The target is an Enterobacterales protein containing a DNA primase/nucleoside triphosphatase C-terminal domain, and the binder is a nanobody. Every structure and every verdict on binding here comes from computation, not experiment.

Target sequence: MQTFRDPMTARTLLQSQQNSDEALCIKRDADPTFDFCGYLEALPEPDGMYMGNANIIPRQPRLYLYHAYLVYMEAHGYRNALSLTMFGKGLSAMLKEYGLNYDKRRTNQGMQTNLALREESNADWLPKCDEPTAT

Starting nanobody: QVQLVESGGGLVQAGGTLKLSCAASGSTSNIISMAWYRQAPGKQRELVASISSSGTIYYADSVKGRFTISKDNAENTLYLRMNSLKPEDTAVYYCKARKLTPYEFINYWGQGTQVTVSS

A model of the two together, with the target as the first chain:
Amino acid sequence: MQTFRDPMTARTLLQSQQNSDEALCIKRDADPTFDFCGYLEALPEPDGMYMGNANIIPRQPRLYLYHAYLVYMEAHGYRNALSLTMFGKGLSAMLKEYGLNYDKRRTNQGMQTNLALREESNADWLPKCDEPTAT
Amino acid sequence: QVQLVESGGGLVQAGGTLKLSCAASGSTSNIISMAWYRQAPGKQRELVASISSSGTIYYADSVKGRFTISKDNAENTLYLRMNSLKPEDTAVYYCKARKLTPYEFINYWGQGTQVTVSS
Repeated sequence: MQTFRDPMTARTLLQSQQNSDEALCIKRDADPTFDFCGYLEALPEPDGMYMGNANIIPRQPRLYLYHAYLVYMEAHGYRNALSLTMFGKGLSAMLKEYGLNYDKRRTNQGMQTNLALREESNADWLPKCDEPTAT
Repeated sequence: QVQLVESGGGLVQAGGTLKLSCAASGSTSNIISMAWYRQAPGKQRELVASISSSGTIYYADSVKGRFTISKDNAENTLYLRMNSLKPEDTAVYYCKARKLTPYEFINYWGQGTQVTVSS
């Protein structure tokens, strides 16, 4: 008995994988907060960046995750950055789409995440840390 | 600046044992964690084991029960004892130190030490 495999089924599976990759690219292009999460990596312990908040002055975007997010948004001309509360609420779901586990702990210096900026990412929107300080 | 120098790599037969060392020098205050990573040719660097300043230890699933990470705080030296070595463990092993400053987290890397496990 000859079984005929449907070539459309095989083509449909390949198109579905390509559509998933294209959907991820489209989502990054359309959602700045989701795109920001693409600069992150997950550490095994919550010894990554502190979450921070908007009231910490001056900004330290290499220390505080929320500051890095705000600097990213401003550098790309986006005016609708999420509040800290909404940013924090959305993190786990967004990171899961990148295959990253999100974890955090409370410390004496505030909430500390397991997230860090990926060393291989091209985060040209970050201010240089080793620049001389001027008054 | 922190300098990390790995040693103890070499050629060993499957089932053998090696002990890697990573000597840290320079400005070693506020190192919050140290880790061993490895990279096989054509593959991404992967975390093998880590130890935090509070003593919390992590192992990748592929090495659990075979490898032991430890740190001598008096000598600022990180160790990795590797038992029951397999050909799949063949890689360059890198030491990493993660330091907190008032302004940022900084990662320091050693130059690596080659581990080759023959069948």

Residues are numbered sequentially along each chain, not by an antibody scheme. The starting design leans mostly on CDR3. Its Arg98 lies against target Leu43 and hydrogen-bonds to the backbone of target Asp47, while Phe105 rests on target Gly48, Met49, Tyr50 and Leu63. CDR1 also meets target Asp47, CDR2 covers target Pro44 and Glu45, and the binder's Asn107 and Trp109 hydrogen-bond to target Glu119. Each trial alters the incumbent, the best design so far.

What happens with Thr56Ser in CDR2 and Asn107Trp in CDR3? The pair is predicted to impair binding severely. Thr56 originally touches target Glu45, and Asn107 bonds to target Glu119. Trading a small amide for a bulky indole may disrupt that bond, but the variant has no reliable pose to inspect.

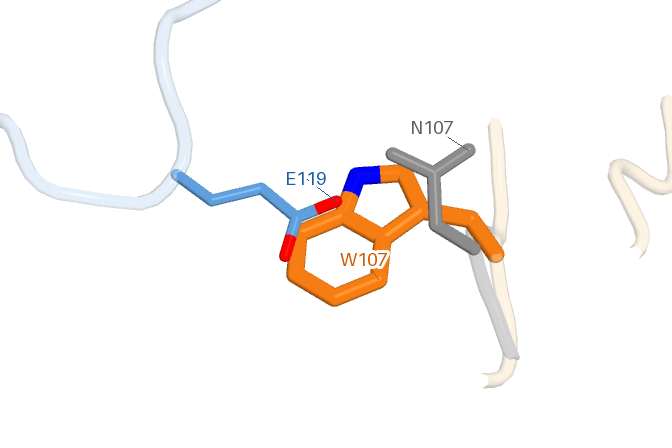
Asn107Trp beside target Glu119, with the variant laid onto the earlier pose; in close-ups, old side chains are gray, new ones orange and target residues blue. In every panel, a dashed line is a polar contact in that particular model; a bond that most other predictions lack is treated as absent in the text.

How does CDR3 take Lys96Leu, Arg98His and Phe105His? Binding is predicted to be greatly impaired, and no dependable pose emerges. Lys96 only brushes target Leu43, so the likelier trouble lies at 98 and 105, where histidines replace larger side chains with extensive contacts.

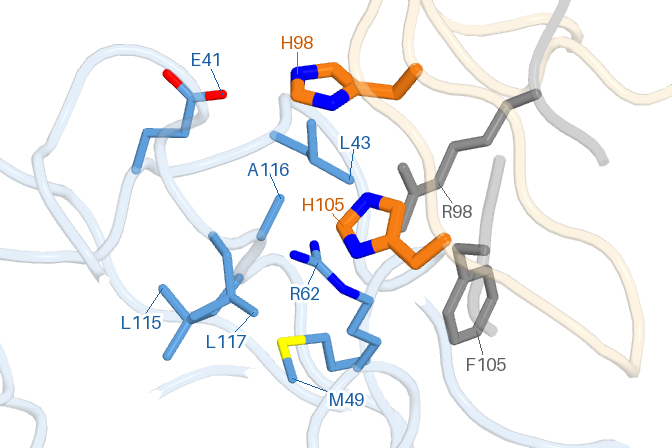
Phe105His and Arg98His among target Leu43, Met49, Arg62 and Leu117.

What about Arg98Asn, Leu100Val and Pro102Leu in the same loop? These are predicted to impair binding sharply, leaving the pose uncertain. Shorter side chains may fall short of target Leu43 and Tyr50, which Arg98 and Leu100 respectively reach. Replacing Pro102 could also loosen the backbone that bonds to target Gln60.

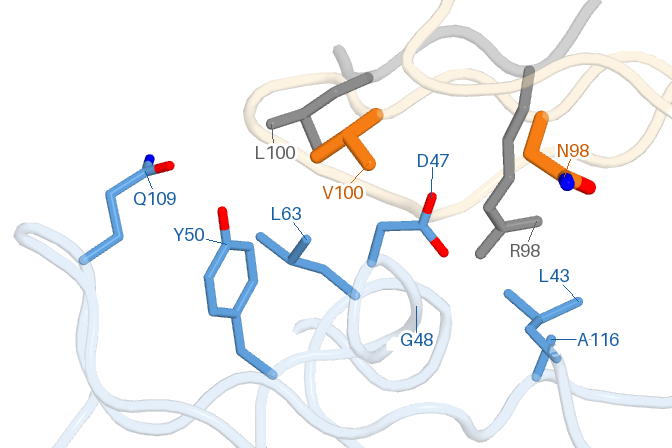
Arg98Asn and Leu100Val near target Leu43, Asp47 and Tyr50.

Suppose all three loops change, through Ile32Thr, Tyr58Gly and Glu104Arg? The prediction is impaired binding. Thr32 does not keep isoleucine's contact with target Asp47, and Gly58 gives up target Pro44. Arg104 forms a salt bridge with target Asp130 but sits beside the like-charged target Arg62. Although the binder's Tyr103 gains a backbone bond to target Leu63, the bonds to target Glu119 vanish.

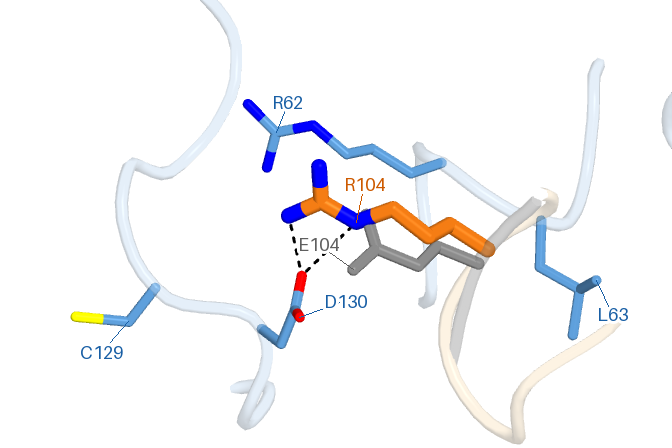
Glu104Arg with target Arg62, Cys129 and Asp130.

What do Thr56Lys, Leu100Arg and Pro102Tyr bring? Together they are predicted to impair binding. Yet Lys56 adds a salt bridge to target Glu45, Arg100 adds hydrogen bonds to target Tyr50 and Gln109, and Tyr102 keeps the backbone bond to target Gln60. These contacts do not explain the loss.

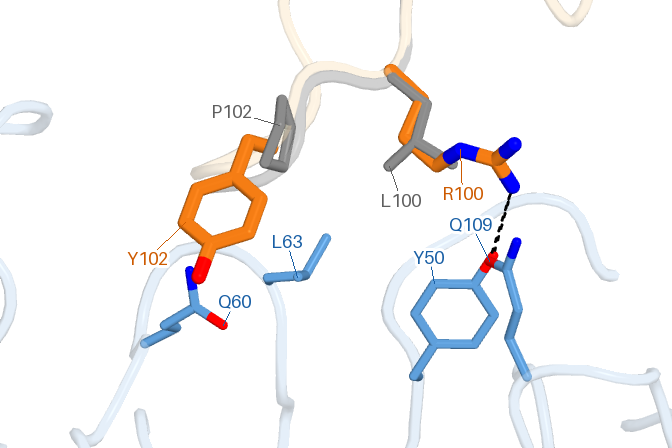
Leu100Arg and Pro102Tyr near target Tyr50, Gln60 and Gln109.

How do the neighboring substitutions Tyr103Phe, Glu104Asp and Phe105Ile fare? They are predicted to impair binding heavily, and the complex cannot be placed with confidence. Tyr103 has little contact to lose, but Glu104 lies against target Arg62 and Cys129, and Phe105 covers the patch around target Met49. Even substitutions within a chemical family alter reach and shape, which may matter here.

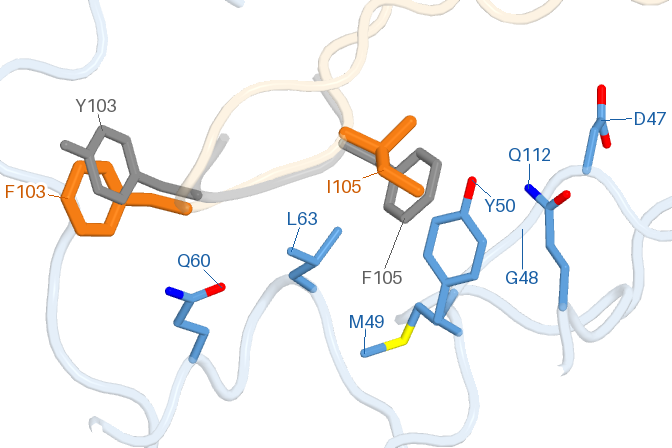
Phe105Ile and Tyr103Phe near target Met49, Tyr50, Gln60 and Leu63.

Where do Ile32Thr, Arg98Tyr and Phe105Asn lead? This set is predicted to improve binding and becomes the incumbent. The pose shifts. Thr32 now hydrogen-bonds to the backbone of target Asp47, as Arg98 did, while Tyr98 lies against target Leu43 and Ala116. Asn105 nestles beside target Met49, bonds to the backbones of target Arg62 and Leu117, and reaches target Glu120 through its own backbone. The binder's Leu100 takes over target Gly48, Met49 and Leu63 from the phenylalanine.

The bonds from Pro102 to target Gln60 and from Asn107 to target Glu119 are lost. Plausibly the amide's backbone pairing outweighs this while leucine keeps the nonpolar patch covered, though no single substitution can claim the credit.

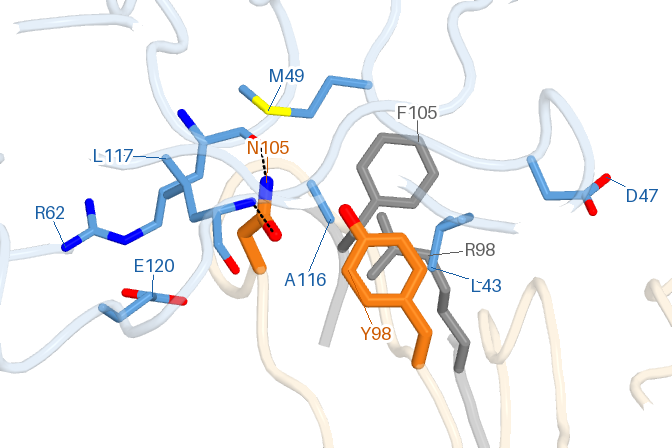
Phe105Asn and Arg98Tyr among target Leu43, Met49, Arg62, Ala116, Leu117 and Glu120.

What follows from Tyr103Met and Ile106Thr in CDR3? Predicted binding is essentially unchanged, so the incumbent stays. Tyr103 spans target Cys129, Asp130 and Pro132, whereas methionine keeps only the cysteine. Thr106 turns isoleucine's simple contact with target Glu120 into a hydrogen bond. A loss and a gain may be cancelling.

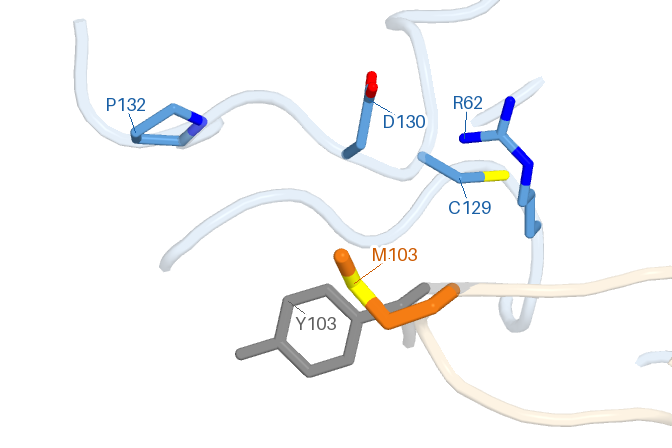
Tyr103Met beside target Cys129, Asp130 and Pro132.

And if we make Ser50Gly and Tyr58Leu in CDR2, with Glu104Arg? The combination is predicted to impair binding badly. Position 50 stays marginal, but Leu58 only grazes target Pro44, where the tyrosine sat firmly. Arg104 finds no salt bridge, and the binder's Pro102 leaves target Gln60. Both trials that remove Tyr58 also introduce Arg104, so their effects cannot be separated.

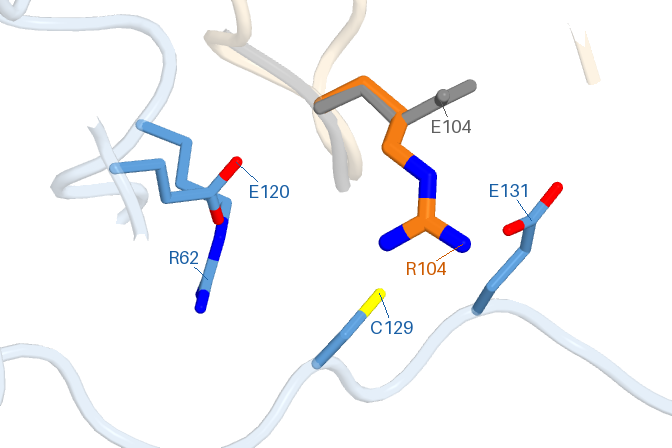
Glu104Arg near target Arg62, Glu120, Cys129 and Glu131.

What is the effect of Ser54Pro in CDR2 and Thr101Ser in CDR3? A large impairment of binding is predicted. Before and after, position 54 merely skims target Arg105, and position 101 target Arg62 and Leu63. However, the binder's Asn105 loses its close fit against target Met49 and Arg62, which suggests an indirect effect through loop shape.

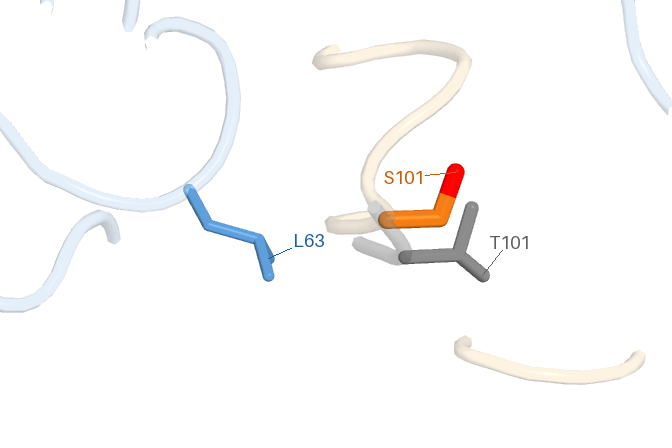
Thr101Ser beside target Leu63.

What comes of Thr32His, Ser50Ile and Ser52Asn? These substitutions are predicted to impair binding drastically, with no trustworthy pose. Thr32 bonds to target Asp47, while the serines sit just off target Pro44 and Asp47. All the replacements are larger and may crowd that target loop.

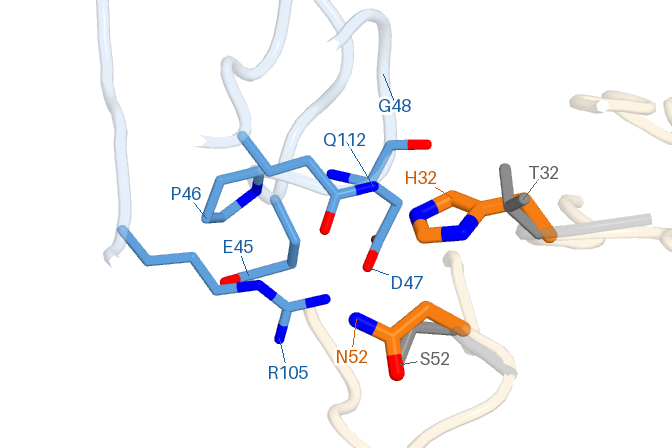
Thr32His and Ser52Asn near target Glu45, Pro46 and Asp47, with the variant laid onto the earlier pose.

Now what of Tyr98Arg, Asn105Leu and Ile106Leu? Predicted binding is strongly impaired. The pose moves, bringing salt bridges from Arg98 and Lys96 to target Glu41, and hydrogen bonds from CDR2 to target Glu45. But Leu105, lacking an amide, keeps only main-chain bonds to target Arg62 and loses target Leu117 and Glu120. Leu106 also leaves target Glu120, and Thr32 loses its bond to target Asp47. The new charge pairs apparently cannot compensate.

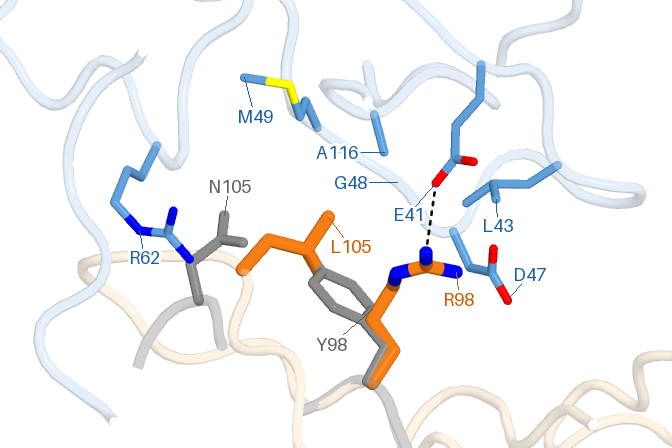
Asn105Leu and Tyr98Arg near target Glu41, Leu43, Gly48 and Arg62, with the old binder laid onto the new pose.

How does the interface respond to Ser50Asp and Tyr103Leu? They are predicted to impair binding. Asp50 comes closer to target Pro44 than serine did, but puts a negative charge near target Asp47. Leu103 largely abandons the target's stretch from Cys129 to Pro132. Repulsion, lost contact or both could be responsible.

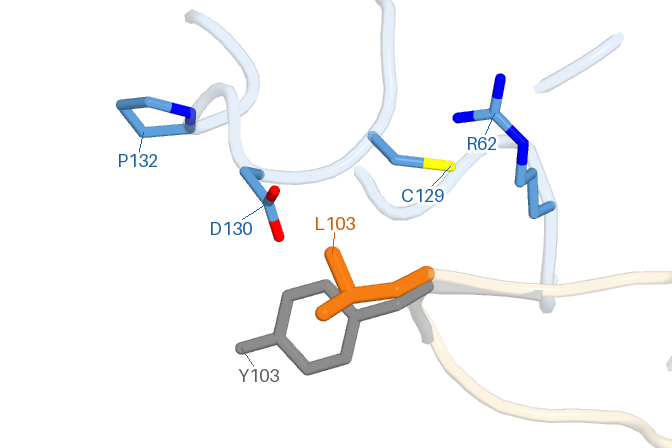
Tyr103Leu near target Arg62, Cys129, Asp130 and Pro132.

What do we get from Ser54Gly and Ile106Arg? The pair is predicted to improve binding, and both substitutions enter the incumbent. Gly54 sheds only a faint contact with target Arg105. Arg106 forms a salt bridge with target Glu120, offering that helical residue a complementary charge in place of a hydrocarbon. This is the likelier source of the gain, though it is not tested alone.

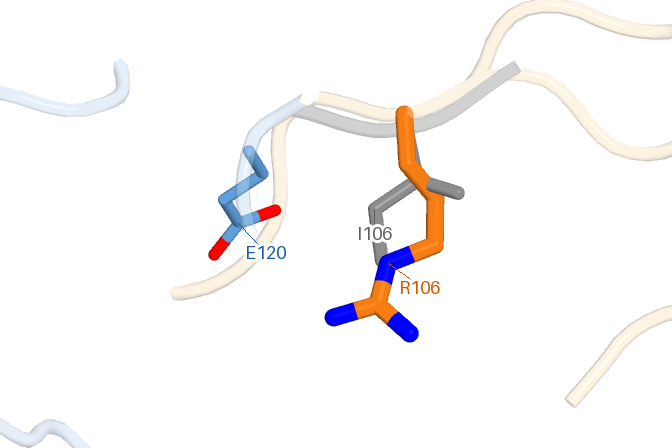
Ile106Arg with target Glu120.

What would Tyr98Leu and Asn107Leu do? They are predicted to impair binding substantially. Leu98 still meets target Leu43 and Ala116, but Leu107 cannot make the hydrogen bond that Asn107 offers target Glu41 in this pose. Despite new contacts elsewhere, Thr32, Tyr58 and Leu100 slip from target Asp47, Pro44 and Leu63 respectively. The smaller side chain at 98 or the missing bond may unseat the binder.

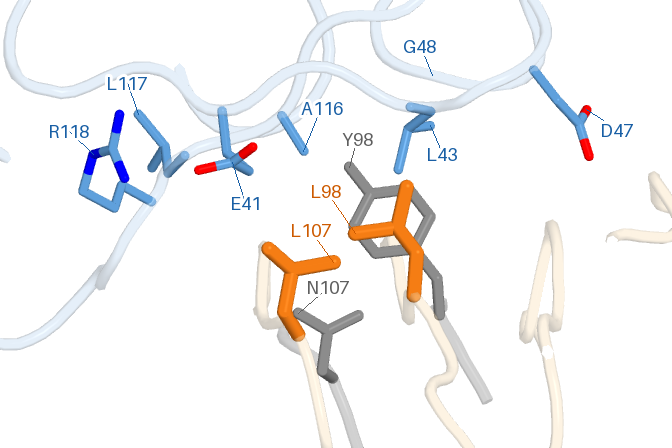
Tyr98Leu and Asn107Leu near target Glu41, Leu43 and Ala116.

How about Tyr98Arg, Tyr103Asn and Asn105Leu? Binding is predicted to be severely impaired, and no convincing pose is found. The variant removes the rings lying against target Leu43 and Pro132, along with the amide that bonds to target Arg62 and Leu117. Arginine at 98 serves in the starting design, so its worth probably depends on its neighbors.

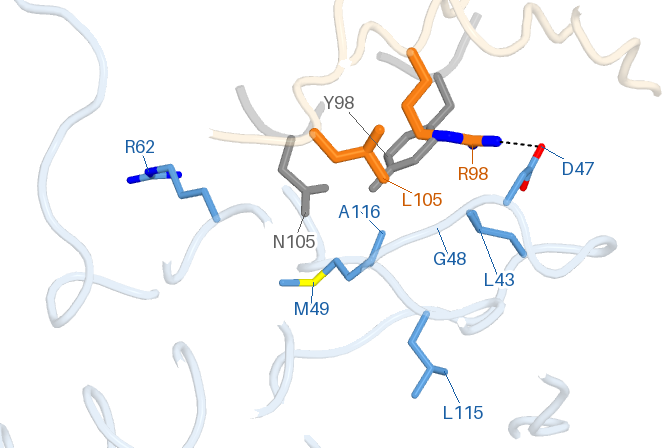
Asn105Leu and Tyr98Arg near target Leu43, Met49, Arg62 and Ala116.

The best design overall carries Ile32Thr, Ser54Gly, Arg98Tyr, Phe105Asn and Ile106Arg. It is predicted to bind far better than the starting design, with a confidently modelled interface.

Final nanobody: QVQLVESGGGLVQAGGTLKLSCAASGSTSNITSMAWYRQAPGKQRELVASISSGGTIYYADSVKGRFTISKDNAENTLYLRMNSLKPEDTAVYYCKAYKLTPYENRNYWGQGTQVTVSS

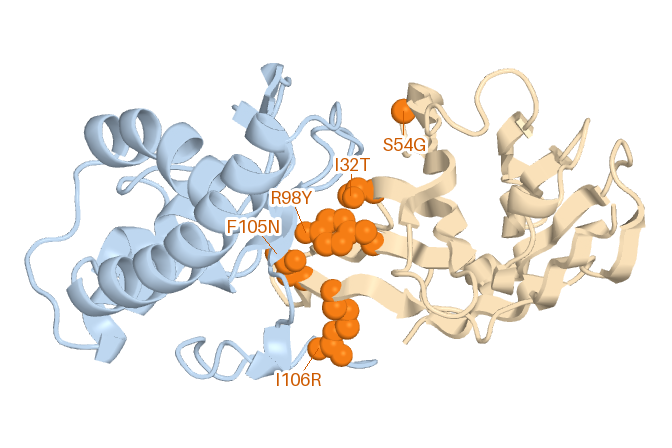
The final complex, with the target pale blue, the binder pale orange and side chains that differ from the start as orange spheres.

So what does this target want? Remembering that substitutions always come in groups here, the predictions favor a CDR3 that mixes nonpolar cover with well-placed polar groups. That means tyrosine at 98 against target Leu43 and Ala116, leucine at 100 over target Met49 and Leu63, and asparagine at 105 to bond with the backbones of target Arg62 and Leu117. They also favor arginine at 106 for target Glu120 and asparagine at 107 for target Glu41. Tyrosine at 103 covers the target's tail, though methionine is tolerated alongside Thr106. Outside CDR3, Thr32 supplies a hydroxyl for target Asp47, and Tyr58 and framework Leu47 rest on target Pro44.

The predictions disfavor combinations that put hydrophobic residues at 107, aliphatic ones at 105, arginine at 104 near target Arg62, or bulk or negative charge at 50. They also warn against trusting an extra salt bridge when it costs existing contacts.